The target is an anti-sigma regulatory factor (Ser/Thr protein kinase) from Actinomadura.

Target sequence: MYEIHNDERFPHYRKLLLALEQTRPDRAAVLTRHVLAELNLPYEVAQRAEQFAYELLLNAYQHTTGVDLASVGDGPLPRHVRLEVGTVDLPDRTYVRVAVYDQGDPRDFQWSSARRGLTFIRGYAPHYGCEAASPYGKVVWAQI

Starting antibody Fv, each chain numbered sequentially: VH: EVQLQESGPSLVKPSQTLSLTCSVTGDSVTSNDWSWIRKFPGNKLEYMGYIDFDGNTEYHPSLKSRISITRDTSKNQYYLQLNSVTTEDTATYYCASFGMIVWGAGTTVTVSS VL: DIVLTQSPATLSVTPGDSVSLSCRASQSIRYFLHWYQQKSHESPRLLIKYEKTLLSGIPSRFSGSGSGTDFTLSINSVETEDFGMYFCQQDLSWPLTFGGGTKLEIK

Predicted complex (target, then binder):
């Protein structure tokens, strides 16, 4: 496992396809499926990337911000939770990358087995991680 | 290659504590999640609980008052302790890795006076 | 607790037949459904994770489908080594639960 650096001299940089804020996980999943349909991906890769978007965003809302998605209905969601979906060129191939940014401390994050969505990602994604995001907060991500 | 092997008594008296060991080879006990599952007579399976790579545990609600899952890094083993057993705890007990991808061979435990 | 109901309880077939085994959840478990095989005197073996993903080394004659509450394990052209018990299992909601099993036996 290795970190992805956005370095223009090295072909590890990301291509951003979708960025969402204040968006419910189920809607984010639908939008992720839509933008990935423009790529010629194996069906399972696209479907699992859609599921990654749902699970990572759900985790950020419920466990970092504490919002109860059922209680807020159509009301405003916490700011500063951002989903990014795109591609990352690595030496072996291009991956679909799904990343969620929030203001949580990366040192408090764990790939806990009690969080079933994280368990799904940990069991399925070839690459995943959690790092500090500049200037503060964290990013939790998975690539397939 | 990850391999798991259960060990412990095949017969336990009612009211005693059932203690089982799972020996892990091919992986570190701290690098994975480890589960206990049991199969009752009549082919009913019950997921008893797990210990995760950080040492956190989660137990089946019906067992929570009398179950303990622990691990020993130096022996590369993890353990099941089930207190106050009754004949209803008679089962084949399995250890399993994360996602139940790898299972031990199973050990049959009979609870009888 | 989420109850998984498997049907039929027993399925008698001849090698070469194609079969479908059903698992129904008491409430939606989305895609958090897994399938296991257990042959006589053996431990369970994970066949399919997350409704449709075959584990490495599992023959392609096995496939999974469904979502939500209704799931199917299909075996295309049953082979003699396929006879045994099949269990579904969910891991969306604690406690994790298994179905009651379907016995696949030779006619």
């Amino acid at each position: 496992m290795y970190e992805i650096h956005n370095d223009e001299r090295f072909p590890h940089y990301r291509k951003l396809l979708l960025a969402l804020e204040q968006t419910r996980p189920d809607r984010a999943a639908v939008l992720t499926r839509h933008v990935l349909a423009e790529l010629n991906l194996p069906y399972e890769v696209a479907q699992r990337a859609e599921q990654f978007a749902y699970e990572l965003l759900l985790n950020a809302y419920q466990h970092t911000t504490g919002v109860d998605l059922a209680s807020v209905g159509d009301g405003p969601l916490p700011r500063h939770v951002r989903l990014e979906v795109g591609t990352v060129d690595l030496p072996d191939r291009t991956y679909v990358r799904v990343a969620v940014y929030d203001q949580g401390d990366p040192r408090d994050f764990q790939w806990s087995s009690a969080r079933r969505g994280l368990t799904f990602i940990r069991g399925y994604a070839p690459h995943y991680g959690c790092e500090a995001a500049s200037p503060y907060g964290k990013v939790v991500w998975a690539q397939i | 290659e990850v391999q798991l092997q259960e060990s412990g008594p095949s017969l336990v008296k009612p009211s005693q504590t059932l203690s089982l060991t799972c020996s892990v080879t091919g992986d570190s006990v701290t690098s994975n999640d480890w589960s206990w599952i049991r199969k009752f007579p009549g082919n009913k399976l019950e997921y008893m609980g797990y210990i995760d790579f950080d040492g956190n545990t989660e137990y089946h609600p019906s067992l929570k008052s009398r179950i303990s899952i622990t691990r020993d890094t130096s022996k590369n083993q993890y353990y099941l302790q089930l207190n106050s057993v009754t004949t209803e705890d008679t089962a084949t007990y399995y250890c399993a890795s994360f996602g139940m991808i790898v299972w031990g061979a199973g050990t049959t435990v009979t609870v009888s006076s | 607790d989420i109850v998984l109901t498997q049907s039929p309880a027993t399925l008698s077939v001849t090698p070469g037949d194609s079969v479908s085994l059903s698992c129904r959840a008491s409430q939606s478990i989305r895609y958090f459904l897994h399938w296991y095989q257990q042959k006589s005197h053996e431990s369970p073996r994970l066949l399919i994770k997350y409704e449709k993903t075959l584990l490495s080394g599992i023959p392609s004659r096995f496939s999974g489908s469904g979502s939500g509450t209704d799931f199917t394990l299909s075996i295309n052209s049953v082979e003699t080594e396929d006879f045994g018990m099949y269990f579904c299992q969910q891991d969306l909601s604690w406690p994790l639960t298994f179905g009651g099993g379907t016995k696949l036996e030779i006619k």

All structures and binding outcomes here are computational predictions, and none has been measured.

## Candidate 1: Heavy CDR2

What does heavy N56D do to the starting design, our initial reference?

Prediction: Computed binding drops sharply, and no reliable pose emerges. Heavy Asn56 only grazes the target's Gln110. Aspartate adds a charge and removes a hydrogen-bond donor, but so faint a contact doesn't explain the drop.

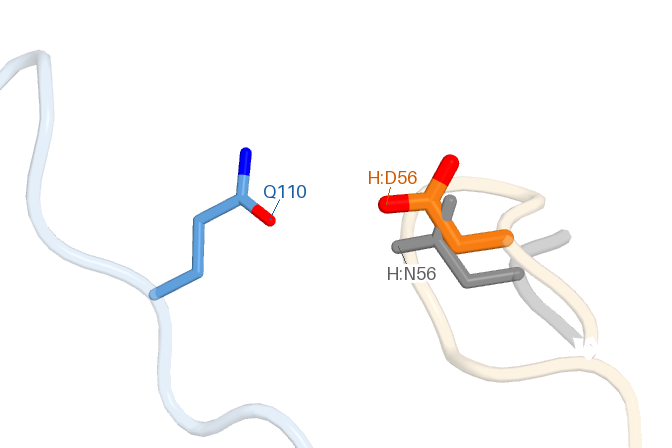
Heavy N56D beside target Gln110, with the old side chain gray, the new one orange and target residues blue. In every panel, a dashed line is a polar contact in that particular model; a bond that most other predictions lack is treated as absent in the text.

## Candidate 2: Neighboring positions

How does heavy F53L+D54N fare?

Prediction: It ranks higher and becomes the reference. Heavy Phe53 packs against the target's Trp111 and Arg122, whereas leucine just brushes Arg122. Heavy position 54 loses its charge and stays in light contact with target Gln110, now also grazing Trp111. These sparse contacts leave the gain unexplained.

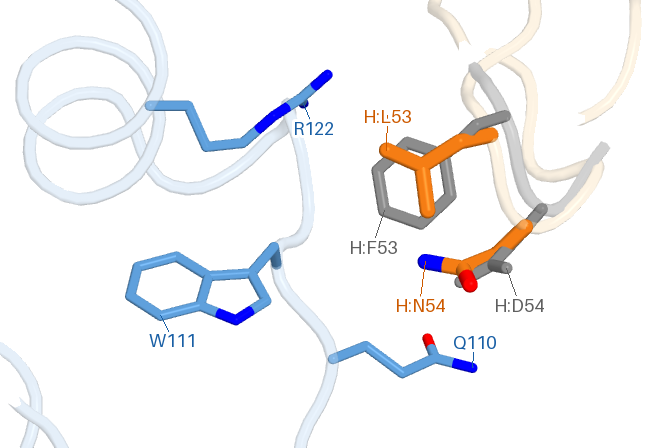
Heavy F53L+D54N with target Gln110, Trp111 and Arg122.

## Candidate 3: Tyrosine and lysine

What happens with light Y31S+K49I?

Prediction: A much weaker binder is expected, with no dependable pose. Light Tyr31 lies against the target's Gln51 and Phe120 and hydrogen-bonds to Glu55, a reach serine probably cannot match. Light Lys49, in the framework, rests on target Tyr124 and hydrogen-bonds to the Gly123 backbone, a bond isoleucine's side chain cannot make. Either loss could matter.

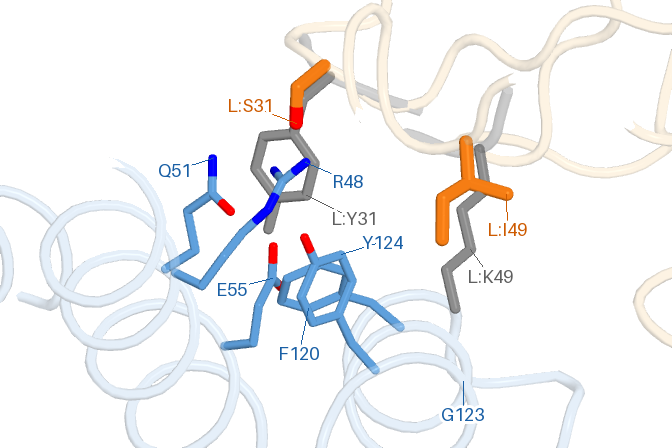
Light Y31S+K49I overlaid on the reference pose, near target Glu55, Phe120, Gly123 and Tyr124.

## Candidate 4: Charges on both chains

Where does heavy N54E with light R30S rank?

Prediction: Far lower, and the pose is uncertain. Heavy Asn54 hardly meets the target, but light Arg30 packs on the target's Tyr54 and forms a salt bridge with Glu55. Serine's lack of length and charge is a plausible cause, though the new glutamate may contribute.

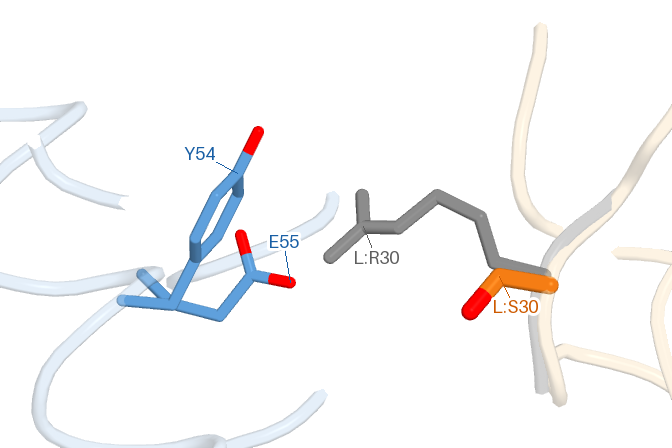
Light R30S overlaid on the reference pose, beside target Tyr54 and Glu55.

## Candidate 5: Ring to branch

What about heavy Y50V?

Prediction: Predicted affinity increases, making this the reference. Heavy Tyr50 presses on the target's Ser113 and hydrogen-bonds to the Ala114 backbone, while valine only skims Ser113. Heavy Asp33 also loses its bond to Ser113. In exchange, heavy Asp52 hydrogen-bonds to that serine's side chain and backbone, and heavy Glu58 settles against Ala114. Removing the ring seems to let its neighbors engage this target loop.

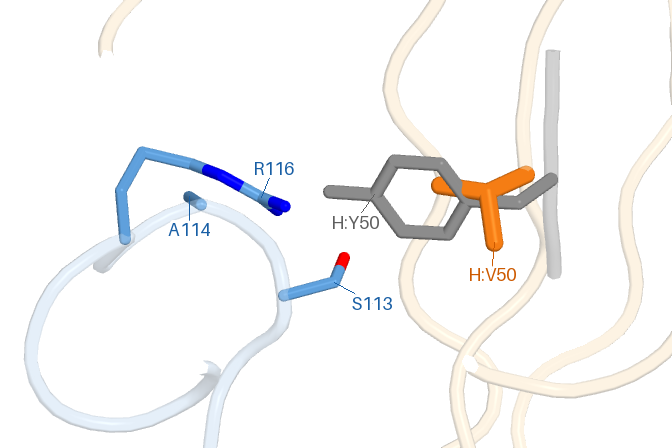
Heavy Y50V with target Ser113, Ala114 and Arg116.

## Candidate 6: Aspartate and serine

How does heavy N54D with light L92S compare?

Prediction: The calculation disfavors it. Heavy position 54 packs on the target's Gln110 either way, and light position 92 still just grazes Arg116. Heavy Leu53 gains packing on target Arg122, while heavy Asp52 loses its packing on Ser113. Together with candidate 2, this hints that asparagine suits heavy position 54 better than aspartate, though neither candidate isolates the swap.

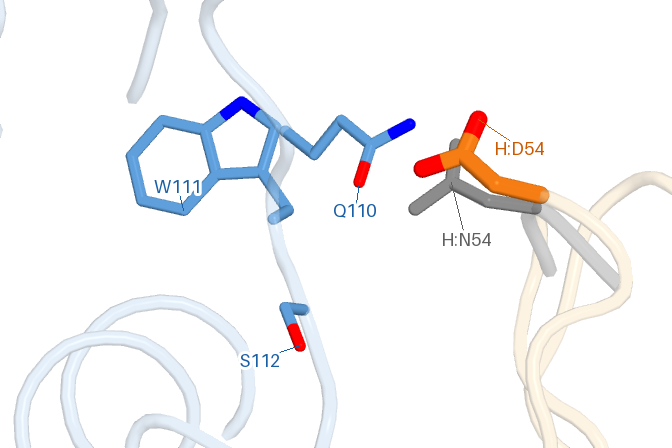
Heavy N54D near target Gln110, Trp111 and Ser112.

## Candidate 7: An aromatic swap

What does light W94F change?

Prediction: Computed binding stays about level, so the reference stands. In CDR3, light Trp94 brushes the target's Ser113, Ala114 and Arg116. Phenylalanine packs against Arg116, a common partner for aromatic rings, without a clear net benefit.

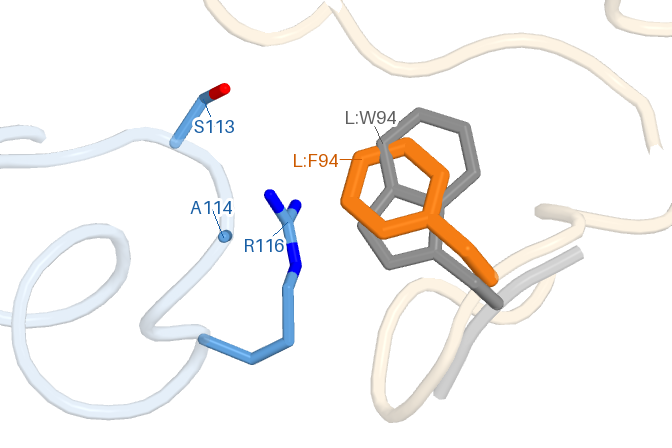
Light W94F with target Ser113, Ala114 and Arg116.

## Candidate 8: Light CDR2 and CDR3

How does light K52R+T53W+D91Q do?

Prediction: Predicted affinity falls steeply, leaving no trustworthy pose. Light Lys52 hydrogen-bonds to the target's Gln47, and light Thr53 to Glu44, Arg48 and Tyr124. Tryptophan may crowd that polar site, and glutamine cannot keep light Asp91's salt bridge with target Arg116. The effects can't be separated.

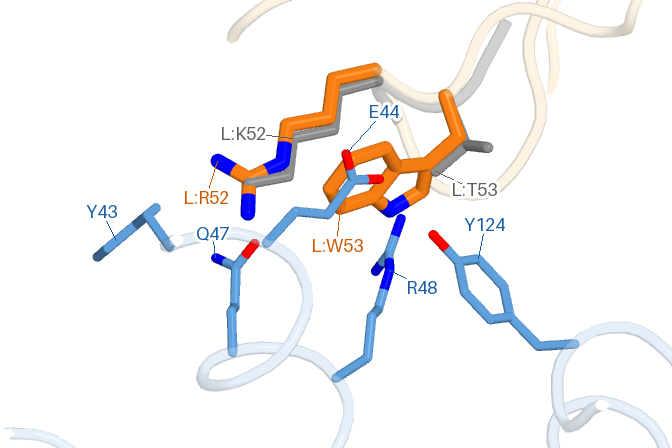
Light K52R+T53W overlaid on the reference pose, near target Glu44, Gln47, Arg48 and Tyr124.

## Candidate 9: Shorter and rearranged

What follows from light E51A+T53D+W94F?

Prediction: It is expected to be a stronger binder and takes over as the reference. Light Asp53 replaces threonine's hydrogen bond to the target's Arg48 with a salt bridge and keeps its hold on Tyr124, despite the like charge of Glu44 nearby. Light Phe94 packs on target Arg116 and light Phe32 gains contact with Gly117, while light Lys49, Tyr50 and Lys52 lose hydrogen bonds. Light position 51 makes no lasting contact and W94F alone was neutral, so the salt bridge is a likely but unproven explanation.

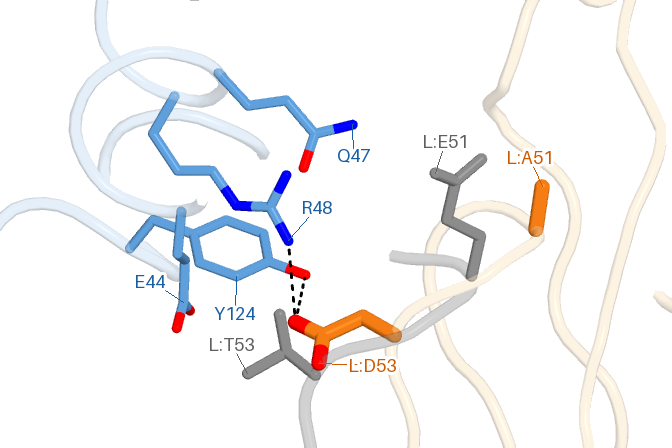
Light E51A+T53D with target Glu44, Gln47, Arg48 and Tyr124.

## Candidate 10: Longer acids

What if heavy D33E joins light D53E?

Prediction: Computed binding goes down. Heavy Glu33 keeps the salt bridge to the target's Arg122 and adds a hydrogen bond to Ser113. Light Glu53 still pairs with target Arg48 but loses the hydrogen bond to Tyr124, and light Asp91 loses its backbone bond to Arg116. With charges unchanged, length may be the problem at one or both sites.

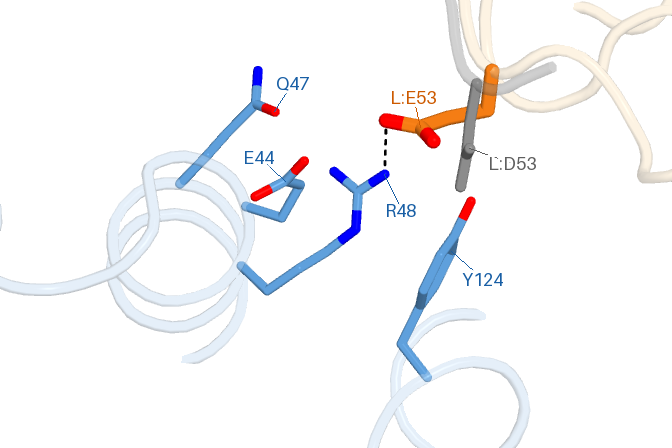
Light D53E with target Glu44, Gln47, Arg48 and Tyr124.

## Candidate 11: Moving a charge

How does light R30Q+Y31R rank?

Prediction: It falls far below the reference, without a credible pose. Light Arg30 and Tyr31 both engage the target's Glu55. Shifting the positive charge along one position apparently cannot replace that arrangement, and it also removes the ring lying against target Gln51 and Phe120.

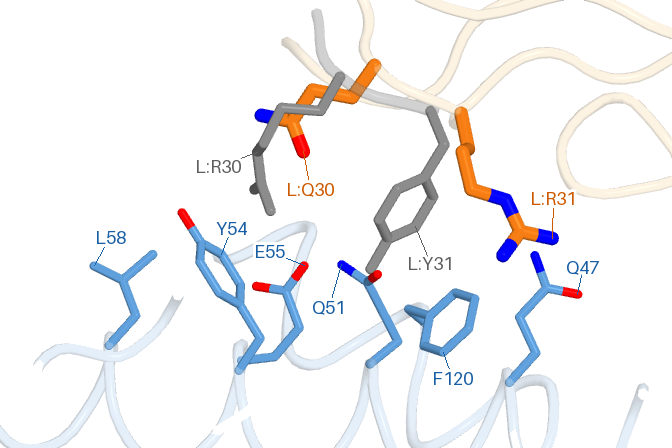
Light R30Q+Y31R overlaid on the reference pose, near target Gln51, Tyr54, Glu55 and Phe120.

## Candidate 12: A greasier loop

What does heavy N54M+N56H+E58I bring?

Prediction: A weaker binder is expected. Heavy Met54 packs on the target's Trp111 instead of Gln110, and heavy Ile58 on Ser112 and Ser113 instead of Ala114. Heavy His56 touches target Gln110 without the hydrogen bond asparagine makes in the reference. Heavy Asp52 shifts toward Ser112, losing its bond to the Ser113 backbone. The new packing seems a poor trade on this polar loop.

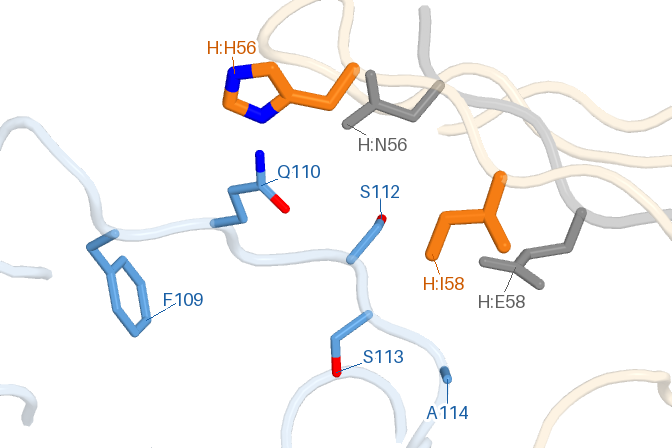
Heavy N56H+E58I with target Gln110, Ser112, Ser113 and Ala114.

## Candidate 13: Two rings and a leucine

How about heavy E58F with light K49L+L96Y?

Prediction: The calculation strongly disfavors it. Heavy Phe58 keeps the packing on the target's Ala114, and light Tyr96 adds a hydrogen bond to the Ser113 backbone. But light Leu49 scarcely reaches target Tyr124, which lysine lay against, and heavy Asp52, light Arg30 and light Phe32 each lose some packing. The added bulk may disturb the overall fit.

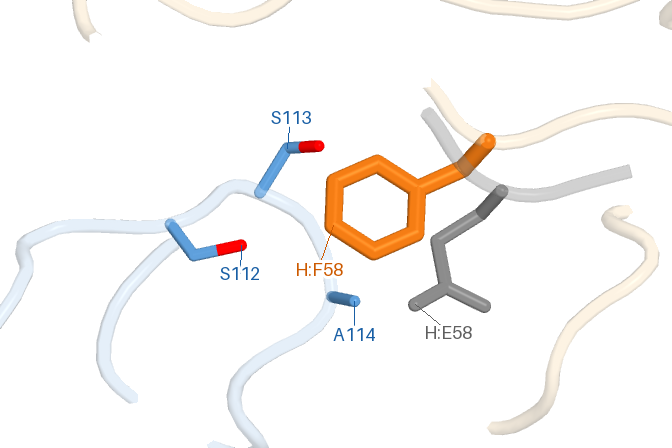
Heavy E58F with target Ser112, Ser113 and Ala114.

## Candidate 14: Two amides and a ring

What comes of heavy D33N+L53Y with light R30N?

Prediction: Predicted affinity decreases sharply, and the pose is unreliable. The asparagines cannot keep heavy Asp33's salt bridge to the target's Arg122 or light Arg30's to Glu55. Tyrosine also adds bulk where heavy Leu53 rests on Arg122. The lost charges are plausible causes, though neither is isolated.

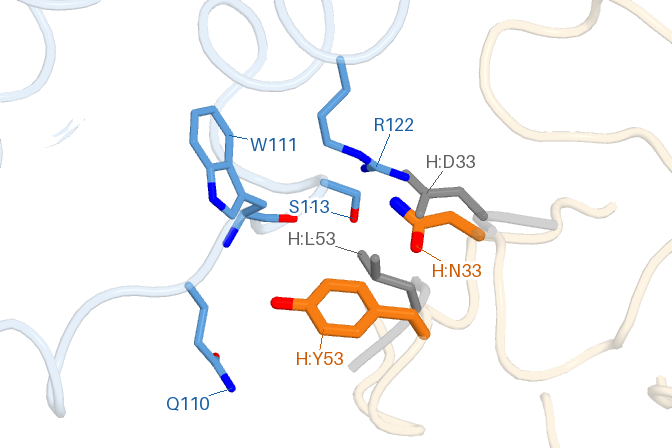
Heavy D33N+L53Y overlaid on the reference pose, near target Gln110, Trp111, Ser113 and Arg122.

## What the predictions favor

Candidate 9 is the best overall, ranking far above the start with a confidently modelled interface. It carries heavy Y50V+F53L+D54N and light E51A+T53D+W94F.

Final sequence: VH: EVQLQESGPSLVKPSQTLSLTCSVTGDSVTSNDWSWIRKFPGNKLEYMGVIDLNGNTEYHPSLKSRISITRDTSKNQYYLQLNSVTTEDTATYYCASFGMIVWGAGTTVTVSS VL: DIVLTQSPATLSVTPGDSVSLSCRASQSIRYFLHWYQQKSHESPRLLIKYAKDLLSGIPSRFSGSGSGTDFTLSINSVETEDFGMYFCQQDLSFPLTFGGGTKLEIK

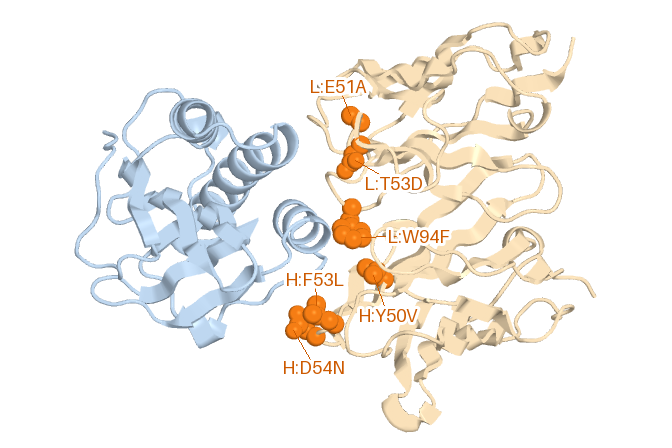
The final complex, with the target pale blue, the binder pale orange and side chains that differ from the start as orange spheres.

The predictions favor matching the target's helical charges: heavy Asp33 with Arg122, light Asp53 with Arg48, light Asp91 with Arg116 and light Arg30 with Glu55. Aromatics supply much of the packing, with light Tyr31, Phe32 and Tyr50 around target Phe120, and heavy Phe98 against Thr119, Arg122 and Gly123. Light Lys49 lays its long side chain on target Tyr124.

Along the target's Gln110 to Ala114 loop, the calculation favors a small valine at heavy position 50 and polar partners at heavy Asp52, Asn54 and Asn56.

Avoid aspartate at heavy position 56, the clearest single-mutation loss in computed binding. Evidence from combined mutations also argues against replacing light Arg30, Tyr31 or Lys49, neutralizing or lengthening the salt-bridging aspartates, and putting hydrophobic residues at heavy position 58.